# Design review: a nanobody against a Moraxella DUF596 protein

The target was a DUF596 domain-containing protein from Moraxella.

Target sequence: MKQIELIIHTFLNRHFASELYFLWDDVWAVSENLIQPPCEEIIYDNETAFFLALELLFAQNYCRLITNDGNKEIDDEIAKMDAKQACQLLKDVWIGEEAMNKLDEENQYVGWWFRILCPYNIVHRYVDEDGEERWVLN

Starting nanobody, numbered sequentially rather than by an antibody scheme: EVQLVESGGGLVQPGGSLTLSCAASGFTFSTYAMAWYRQAPGKKRELVAGINIGDITVYMDSVKGRFTISRDNAKNSVYLQMNSLRAEDTAVYYCAAYTTNPGLKEYWGQGTLVTVSS

A model of the two together, with the target as the first chain:
Amino acid sequence: MKQIELIIHTFLNRHFASELYFLWDDVWAVSENLIQPPCEEIIYDNETAFFLALELLFAQNYCRLITNDGNKEIDDEIAKMDAKQACQLLKDVWIGEEAMNKLDEENQYVGWWFRILCPYNIVHRYVDEDGEERWVLN
Amino acid sequence: EVQLVESGGGLVQPGGSLTLSCAASGFTFSTYAMAWYRQAPGKKRELVAGINIGDITVYMDSVKGRFTISRDNAKNSVYLQMNSLRAEDTAVYYCAAYTTNPGLKEYWGQGTLVTVSS
Repeated sequence: MKQIELIIHTFLNRHFASELYFLWDDVWAVSENLIQPPCEEIIYDNETAFFLALELLFAQNYCRLITNDGNKEIDDEIAKMDAKQACQLLKDVWIGEEAMNKLDEENQYVGWWFRILCPYNIVHRYVDEDGEERWVLN
Repeated sequence: EVQLVESGGGLVQPGGSLTLSCAASGFTFSTYAMAWYRQAPGKKRELVAGINIGDITVYMDSVKGRFTISRDNAKNSVYLQMNSLRAEDTAVYYCAAYTTNPGLKEYWGQGTLVTVSS
């Protein structure tokens, strides 16, 4: 199984409406060999693995990027973007693994940047019992 | 000029309640994450609660169920409702605001003193 496939499988199996932070957590868990089985095509840089996985989640229509504050103008613009463009919005505000770890240590709270500072989140696609597609905000 | 002004601190009995307020100016309040921190004498400043631009909240374990952070974007204000106060909650409480852009800038208020004593 390719590393990226294991990351995506792990994330989607976490349960309904996992927030963006948990994709980052799953990248870490796979890179630390906390999740079996062994992987092929290993990406050693966690930020690279994270954004490749996120791009695939968007391209395969599992998830969408949204604003945390419900900004309709920006959300409508995101809806017109391809997966790479949507990932670039998050890259533009990305502070780096070192800075994120420092914030977690300073605040004694894991995932501080993702949960408090990040202006974006993701919604998940689900098909309800009537066959209707819904996008669920975590 | 960015300003954060805390108010509502004071002396309160154990088991009592206080509401802290933080009035913000000099920036577009709705696009900033907000947090409350506290610092007791001789201790490090510690996170109490945070609230993001979409009203998602986090709390330190020792205040969960007792404290509530909220924001009112129309009033450019963030609040901390503190219930069931204990002596260990005695501290100077600080309001902080964070940009969501690269470069991560933070702004701090002057602090307001909360004393929980018999």

All structures and binding changes described here were computed predictions, not laboratory measurements.

## 1. I53Y

The first mutation put tyrosine at Ile53 in CDR2, whose contacts were unknown because the starting nanobody could not be placed reliably on the target. The predicted outcome for engagement of the target was a loss. The variant could not be placed either, so no contact explained the result, and the starting design remained the incumbent.

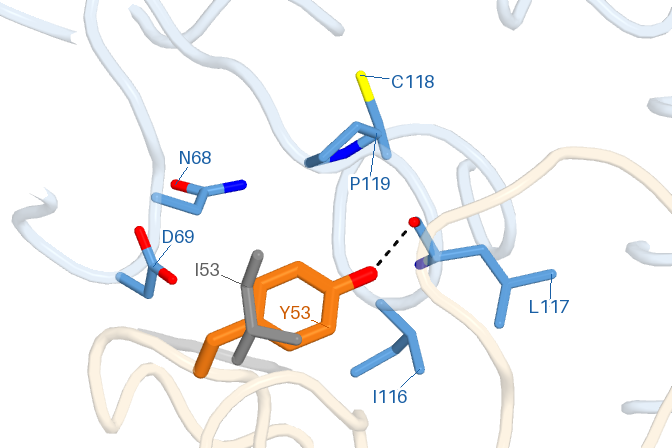
I53Y is shown near target Asn68, Asp69 and Pro119, with the old side chain gray, the new one orange and target residues blue. Each close-up shows one of several predicted models, with close polar atoms joined by dashes; the discussion ignores those that don't recur across predictions.

## 2. G50M

G50M gave a long side chain to Gly50 in CDR2, which likewise had no assignable contacts. The result was a predicted loss of binding. The binding mode stayed uncertain, leaving the cause open, and the mutation was dropped.

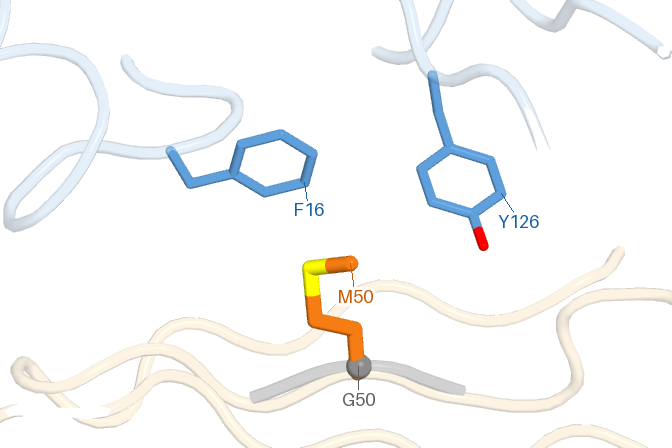
G50M is shown with target Phe16 and Tyr126, the old binder laid onto the new pose.

## 3. T57A

T57A trimmed Thr57 in CDR2, again without known contacts, to alanine. The variant was classed as affinity-enhancing in the prediction and became the incumbent. The nanobody now had a defined pose, yet Ala57 made no consistent contact with the target. The benefit was presumably indirect, perhaps through the conformation of CDR2.

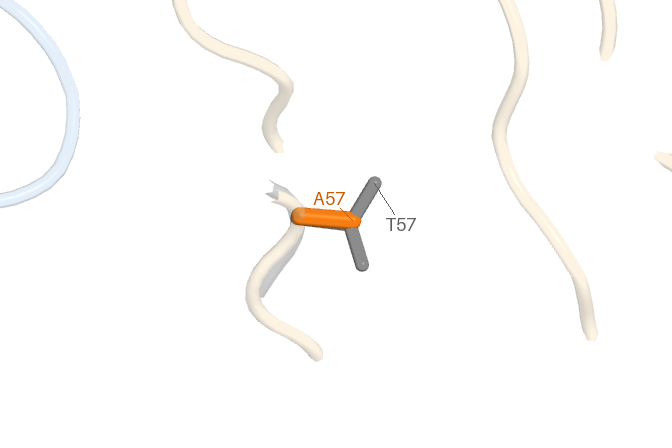
T57A is shown with no target residue close enough to draw.

## 4. K105R

K105R exchanged one positive side chain for another at Lys105, a CDR3 residue with no regular partner on the target. Its computed effect on binding was strongly unfavorable. The defined pose was lost, which the contacts did not explain, and Lys105 stayed.

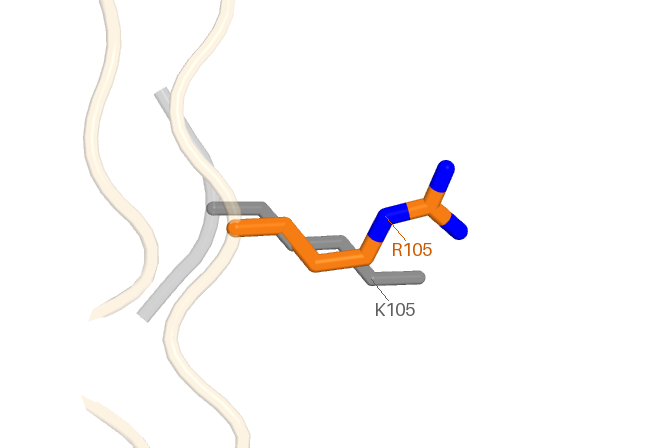
K105R is shown with no target residue in drawing range.

## 5. G50I and I56V

Both mutations fell in CDR2, where Gly50 grazed target Trp112 and Ile116, and Ile56 grazed the same Ile116. The predicted outcome for target engagement was a large loss. The variant had no reliable pose and was discarded. Isoleucine may not have fitted where glycine lay against the target's helix, although the two mutations were not separated.

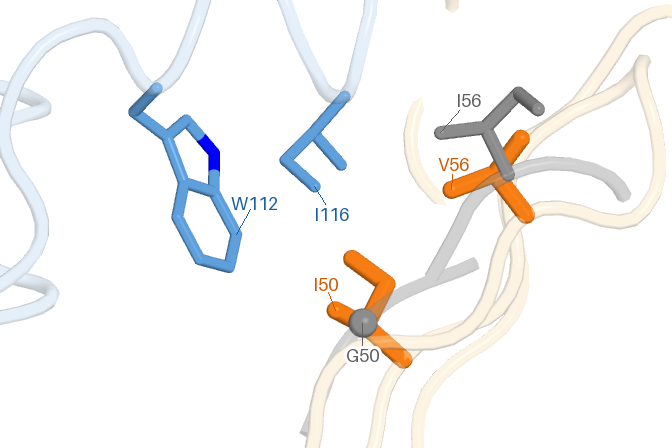
G50I and I56V are shown with target Trp112 and Ile116.

## 6. I51V and I53W

This variant shortened Ile51, which lightly touched target Ile116, and enlarged Ile53, which rested against target Asn68, Asp69 and Pro119. The result was a steep loss of predicted binding. No dependable pose remained, and the incumbent stood. Tryptophan may have been too bulky for those target loops, in keeping with the earlier tyrosine, but I51V could also have contributed.

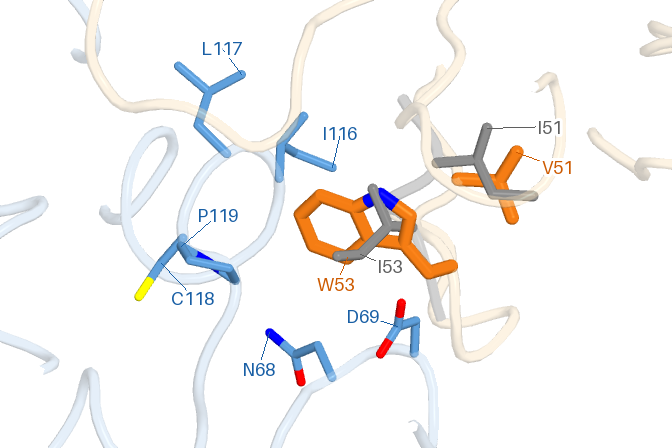
I53W and I51V are shown with target Asn68, Asp69, Ile116 and Pro119.

## 7. T31R and V58L

Thr31 in CDR1 had no persistent target contact, whereas Val58 in CDR2 sat against target Tyr109, Trp112 and Ile116. Mutating them to arginine and leucine was predicted to be strongly affinity-reducing. The variant could not be positioned with confidence and was set aside. Leucine crowding the target's aromatic side chains was a plausible cause, though it was not tested alone.

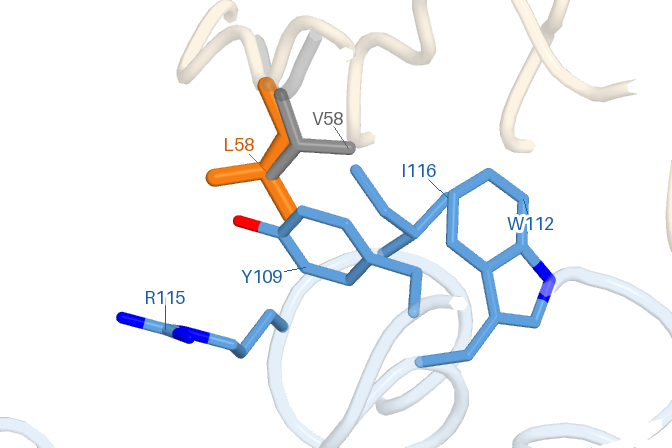
V58L is shown with target Tyr109, Trp112, Arg115 and Ile116.

## 8. I56S and N101F

I56S made a residue that skimmed target Ile116 small and polar, while N101F put an aromatic ring at a CDR3 position with no stable contact. The pair was evaluated for predicted binding, and the call was strongly favorable. Both joined T57A in the incumbent.

Ser56 still only skimmed target Ile116, but Phe101 packed against target Asp92 and Val93. Nearby, binder Thr100 gained contact with target Ile95, and binder Leu104 lost contact with target Leu103. The ring may have anchored CDR3 by covering nonpolar surface, although the serine's share of the gain could not be separated.

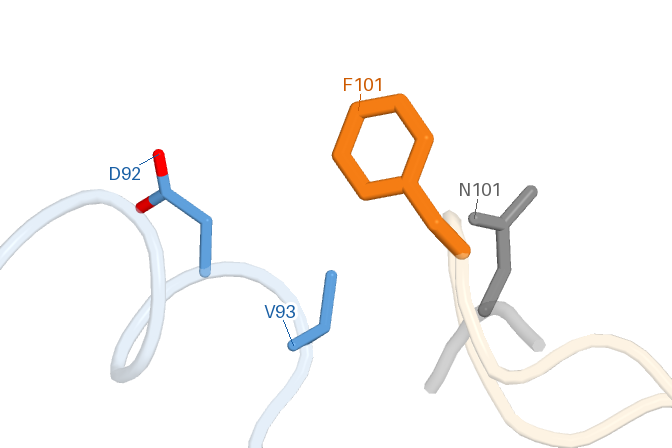
N101F is shown with target Asp92 and Val93.

## 9. A33T and I53K

A33T enlarged a CDR1 residue nestled against target Ile116 and Leu117, and I53K placed a charge where isoleucine met target Asn68, Asp69 and Pro119. The modelled outcome for engagement was a large loss. The variant lacked a trustworthy pose and was not kept. Both mutations added polarity where nonpolar side chains had packed, so either could have been responsible.

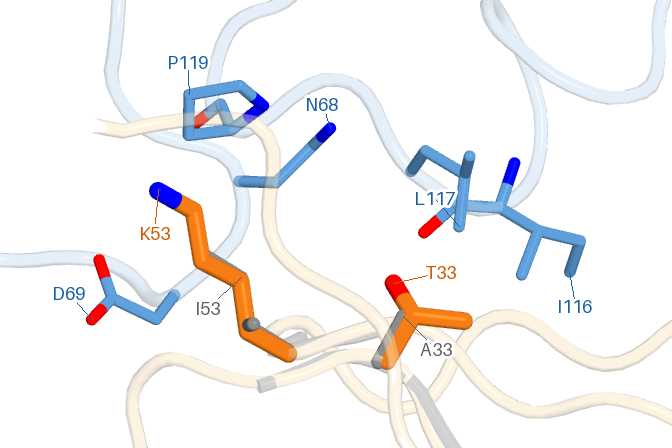
I53K and A33T are shown with target Asn68, Asp69, Ile116, Leu117 and Pro119, the variant laid onto the earlier design's pose.

## 10. G50Y and I51V

Tyrosine replaced Gly50, which brushed target Trp112 and Ile116, and valine replaced Ile51, which brushed only the latter. Predicted binding fell sharply. The pose became uncertain, and the incumbent was retained. The result fitted a shortage of room at binder position 50, although I51V had now appeared in two losing variants and remained a suspect.

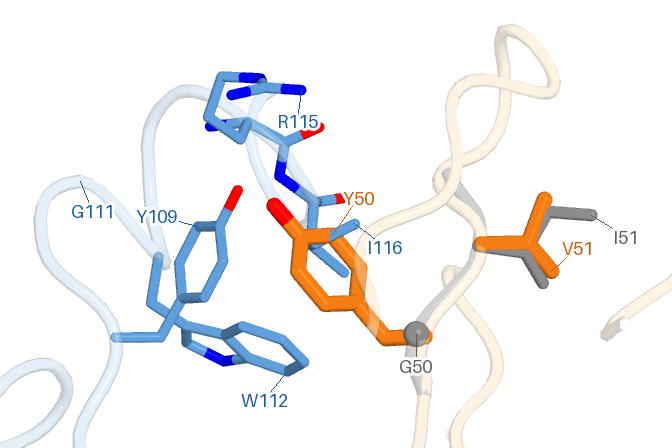
G50Y and I51V are shown with target Tyr109, Trp112, Arg115 and Ile116, the variant laid onto the earlier design's pose.

## 11. A33V and G50N

Two small binder residues grew together: Ala33, against target Ile116 and Leu117, and Gly50, just touching target Trp112 and Ile116. The prediction classed the variant as strongly affinity-reducing. It had no settled pose and was dropped. Valine's chemistry should have suited these hydrophobic neighbors, so crowding at either site, or asparagine's polarity, seemed the likelier cause.

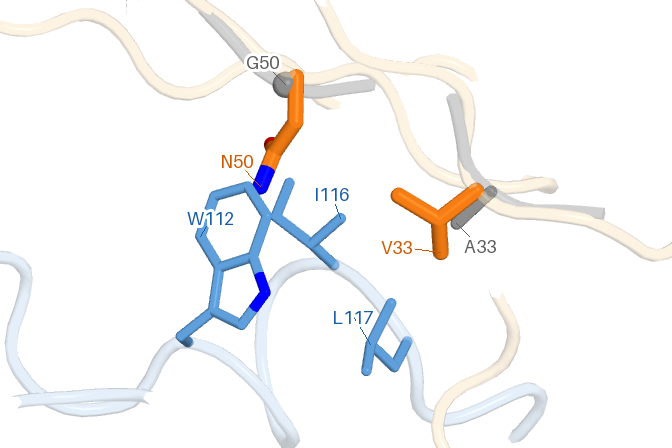
A33V and G50N are shown with target Trp112, Ile116 and Leu117, the variant laid onto the earlier design's pose.

## 12. V58A

V58A shortened the valine lying against target Tyr109, Trp112 and Ile116. Its computed effect on binding was judged neutral, and the incumbent kept Val58. Ala58 still reached target Tyr109 and Ile116, but neither it nor binder Ala35 packed against target Trp112 any longer. Those particular contacts with the tryptophan were apparently dispensable.

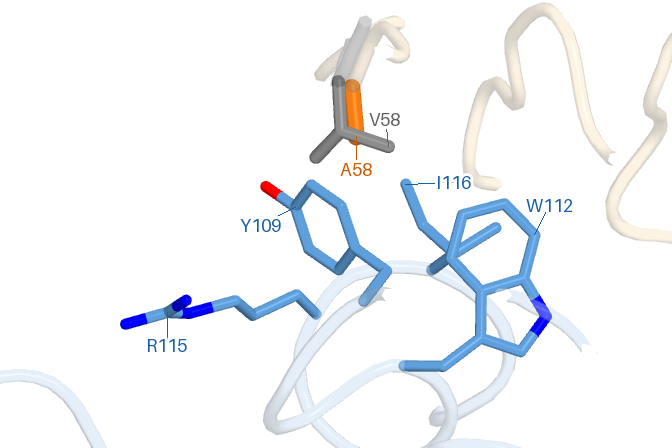
V58A is shown with target Tyr109, Trp112, Arg115 and Ile116.

## 13. N52Y and V58I

This variant enlarged two CDR2 residues: Asn52, which leaned on target Ile116, and Val58, which met target Tyr109, Trp112 and Ile116. The predicted outcome for engagement was a large loss. No reliable pose emerged, and neither mutation was kept. Overfilling around target Ile116 was a reasonable inference: binder position 58 had tolerated shrinking, while both enlargements lost, though each came with another mutation.

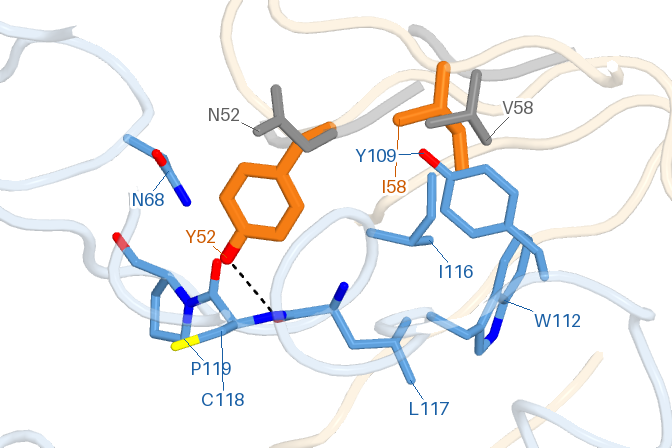
N52Y and V58I are shown with target Tyr109, Trp112, Ile116 and Pro119.

## 14. I51W

I51W put the largest side chain at a CDR2 position in only glancing contact with target Ile116. The result was a severe loss of predicted binding. The complex was no longer well defined, and Ile51 stayed. This residue usually points into a nanobody's core, so tryptophan may have distorted the support for CDR2.

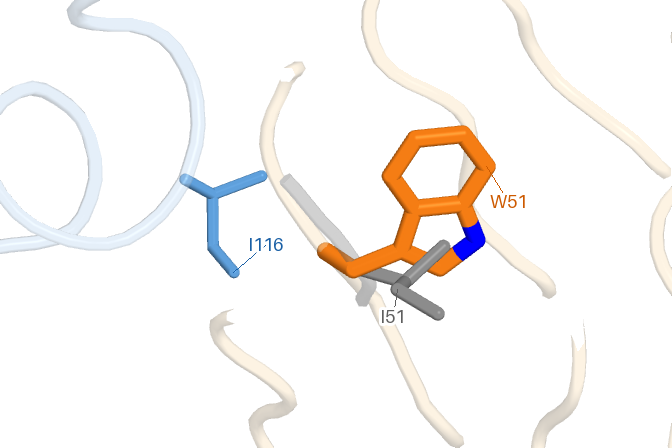
I51W is shown with target Ile116, the variant laid onto the earlier design's pose.

## 15. T31R and P102G

T31R returned in CDR1, now with P102G in CDR3; neither original residue touched the target consistently. The variant was classed as affinity-enhancing in the prediction, and both mutations entered the incumbent.

Arg31 and Gly102 made no lasting contacts either, but their neighbors changed partners. Binder Thr100 and Phe101 gained target Pro119, while target Ile95 passed from binder Thr100 to Leu104. Binder Ile53 lost target Asn68, and binder Phe101 lost target Asp92. Replacing rigid proline with glycine may have let CDR3 resettle, though neither mutation was isolated. Tolerance of Arg31 here also pointed toward V58L as the problem in variant 7.

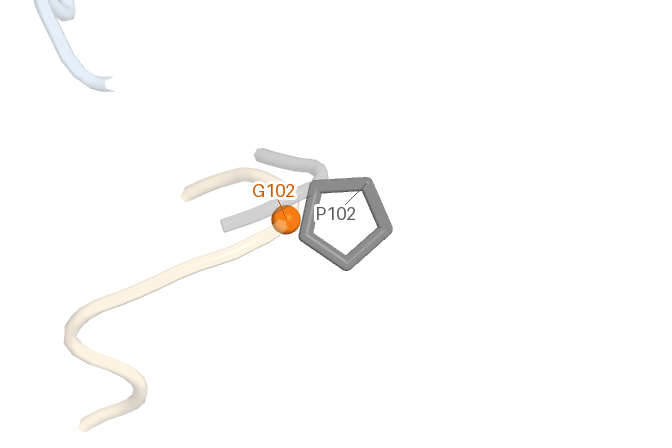
P102G is shown with no target residue near enough to draw.

## 16. I51F and F101E

I51F enlarged the residue grazing target Ile116, and F101E put a carboxylate in place of the ring lying on target Val93 and Pro119. The call on predicted binding was strongly unfavorable. The variant had no dependable pose and was rejected. Glutamate probably suited that nonpolar patch poorly, but phenylalanine could also have repeated the trouble seen with I51W.

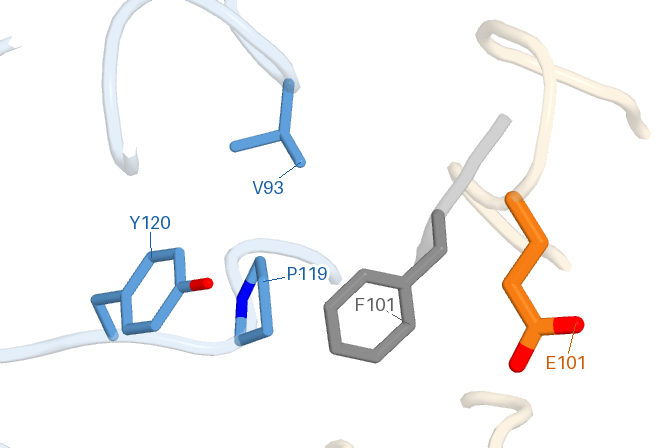
F101E is shown with target Val93, Pro119 and Tyr120.

## 17. I53K

I53K was now tried alone, replacing an isoleucine that contacted target Asp69 and Pro119. The modelled outcome for engagement was a large loss, and Ile53 stayed.

Lys53 kept both contacts and formed a salt bridge with target Asp69, while binder Leu104 lost target Ile95. The ion pair may not have repaid the cost of stripping water from the charges and giving up isoleucine's branched, nonpolar shape. This suggested that I53K alone could have accounted for variant 9.

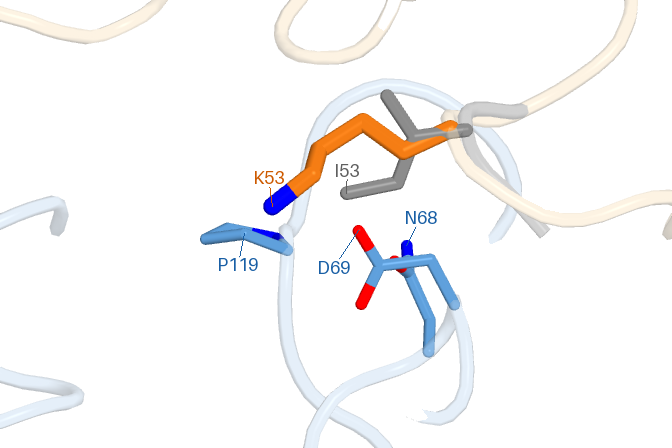
I53K is shown with target Asn68, Asp69 and Pro119.

## 18. S56L and L104K

S56L enlarged the serine skimming target Ile116, and L104K put a charge at a CDR3 position that, in the incumbent, lay against target Ile95 and Leu103. The result was a large loss of predicted binding, so neither was kept.

Leu56 reached target Arg115, but Lys104 held no regular contact, and binder Ala33 lost target Leu117. Removing leucine from its hydrophobic partners was the simplest explanation, although S56L might also have shifted the interface.

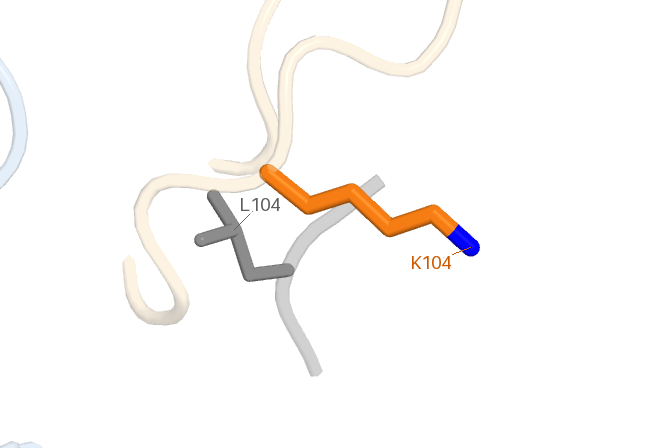
L104K is shown with the old binder laid onto the new pose and no target residue close enough to draw.

## The final design

Variant 15 was the best overall, carrying T31R, I56S, T57A, N101F and P102G. It was predicted to bind far better than the starting nanobody, with a confidently modelled interface.

Final sequence: EVQLVESGGGLVQPGGSLTLSCAASGFTFSRYAMAWYRQAPGKKRELVAGINIGDSAVYMDSVKGRFTISRDNAKNSVYLQMNSLRAEDTAVYYCAAYTTFGGLKEYWGQGTLVTVSS

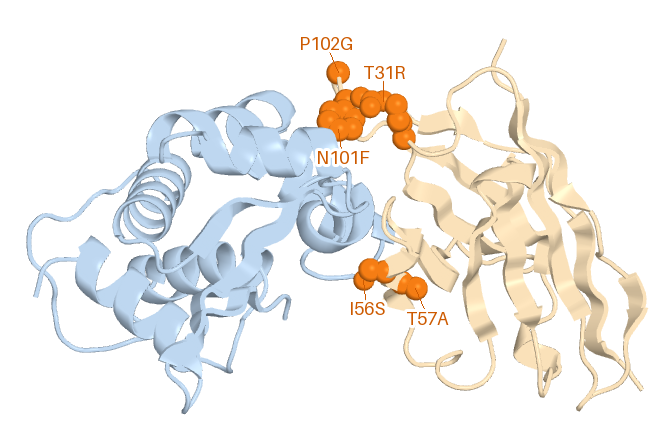
The whole final complex is shown with the target pale blue, the binder pale orange and the side chains that differ from the start as orange spheres.

## What this target wanted from a binder

The predictions favored compact residues against the target's helical patch of Trp112, Ile116 and Leu117. Binder Ala33, Ala35, Asn52 and Val58 covered it, with Gly50 close by, and alanine served about as well at position 58. Binder Leu47 and Tyr98 added packing on that patch, and framework Tyr37 hydrogen-bonded to target Asn107, but these three and Ala35 were never varied.

Around this patch, the predictions favored hydrophobic side chains: binder Ile53 against target Asp69 and Pro119, binder Phe101 against target Val93 and Pro119, and binder Leu104 against target Ile95 and Leu103. Small residues with little or no contact also featured in every gain, namely binder Ala57, Ser56 and Gly102, though only Ala57 was tested alone.

The predictions disfavored every side chain tried at binder position 50, aromatic residues at 51 and 53, arginine at 105, and lysine at 53 despite its salt bridge. On the weaker evidence of paired mutations, they also argued against extra bulk at 33, 52 and 58, and against charges at 101 and 104.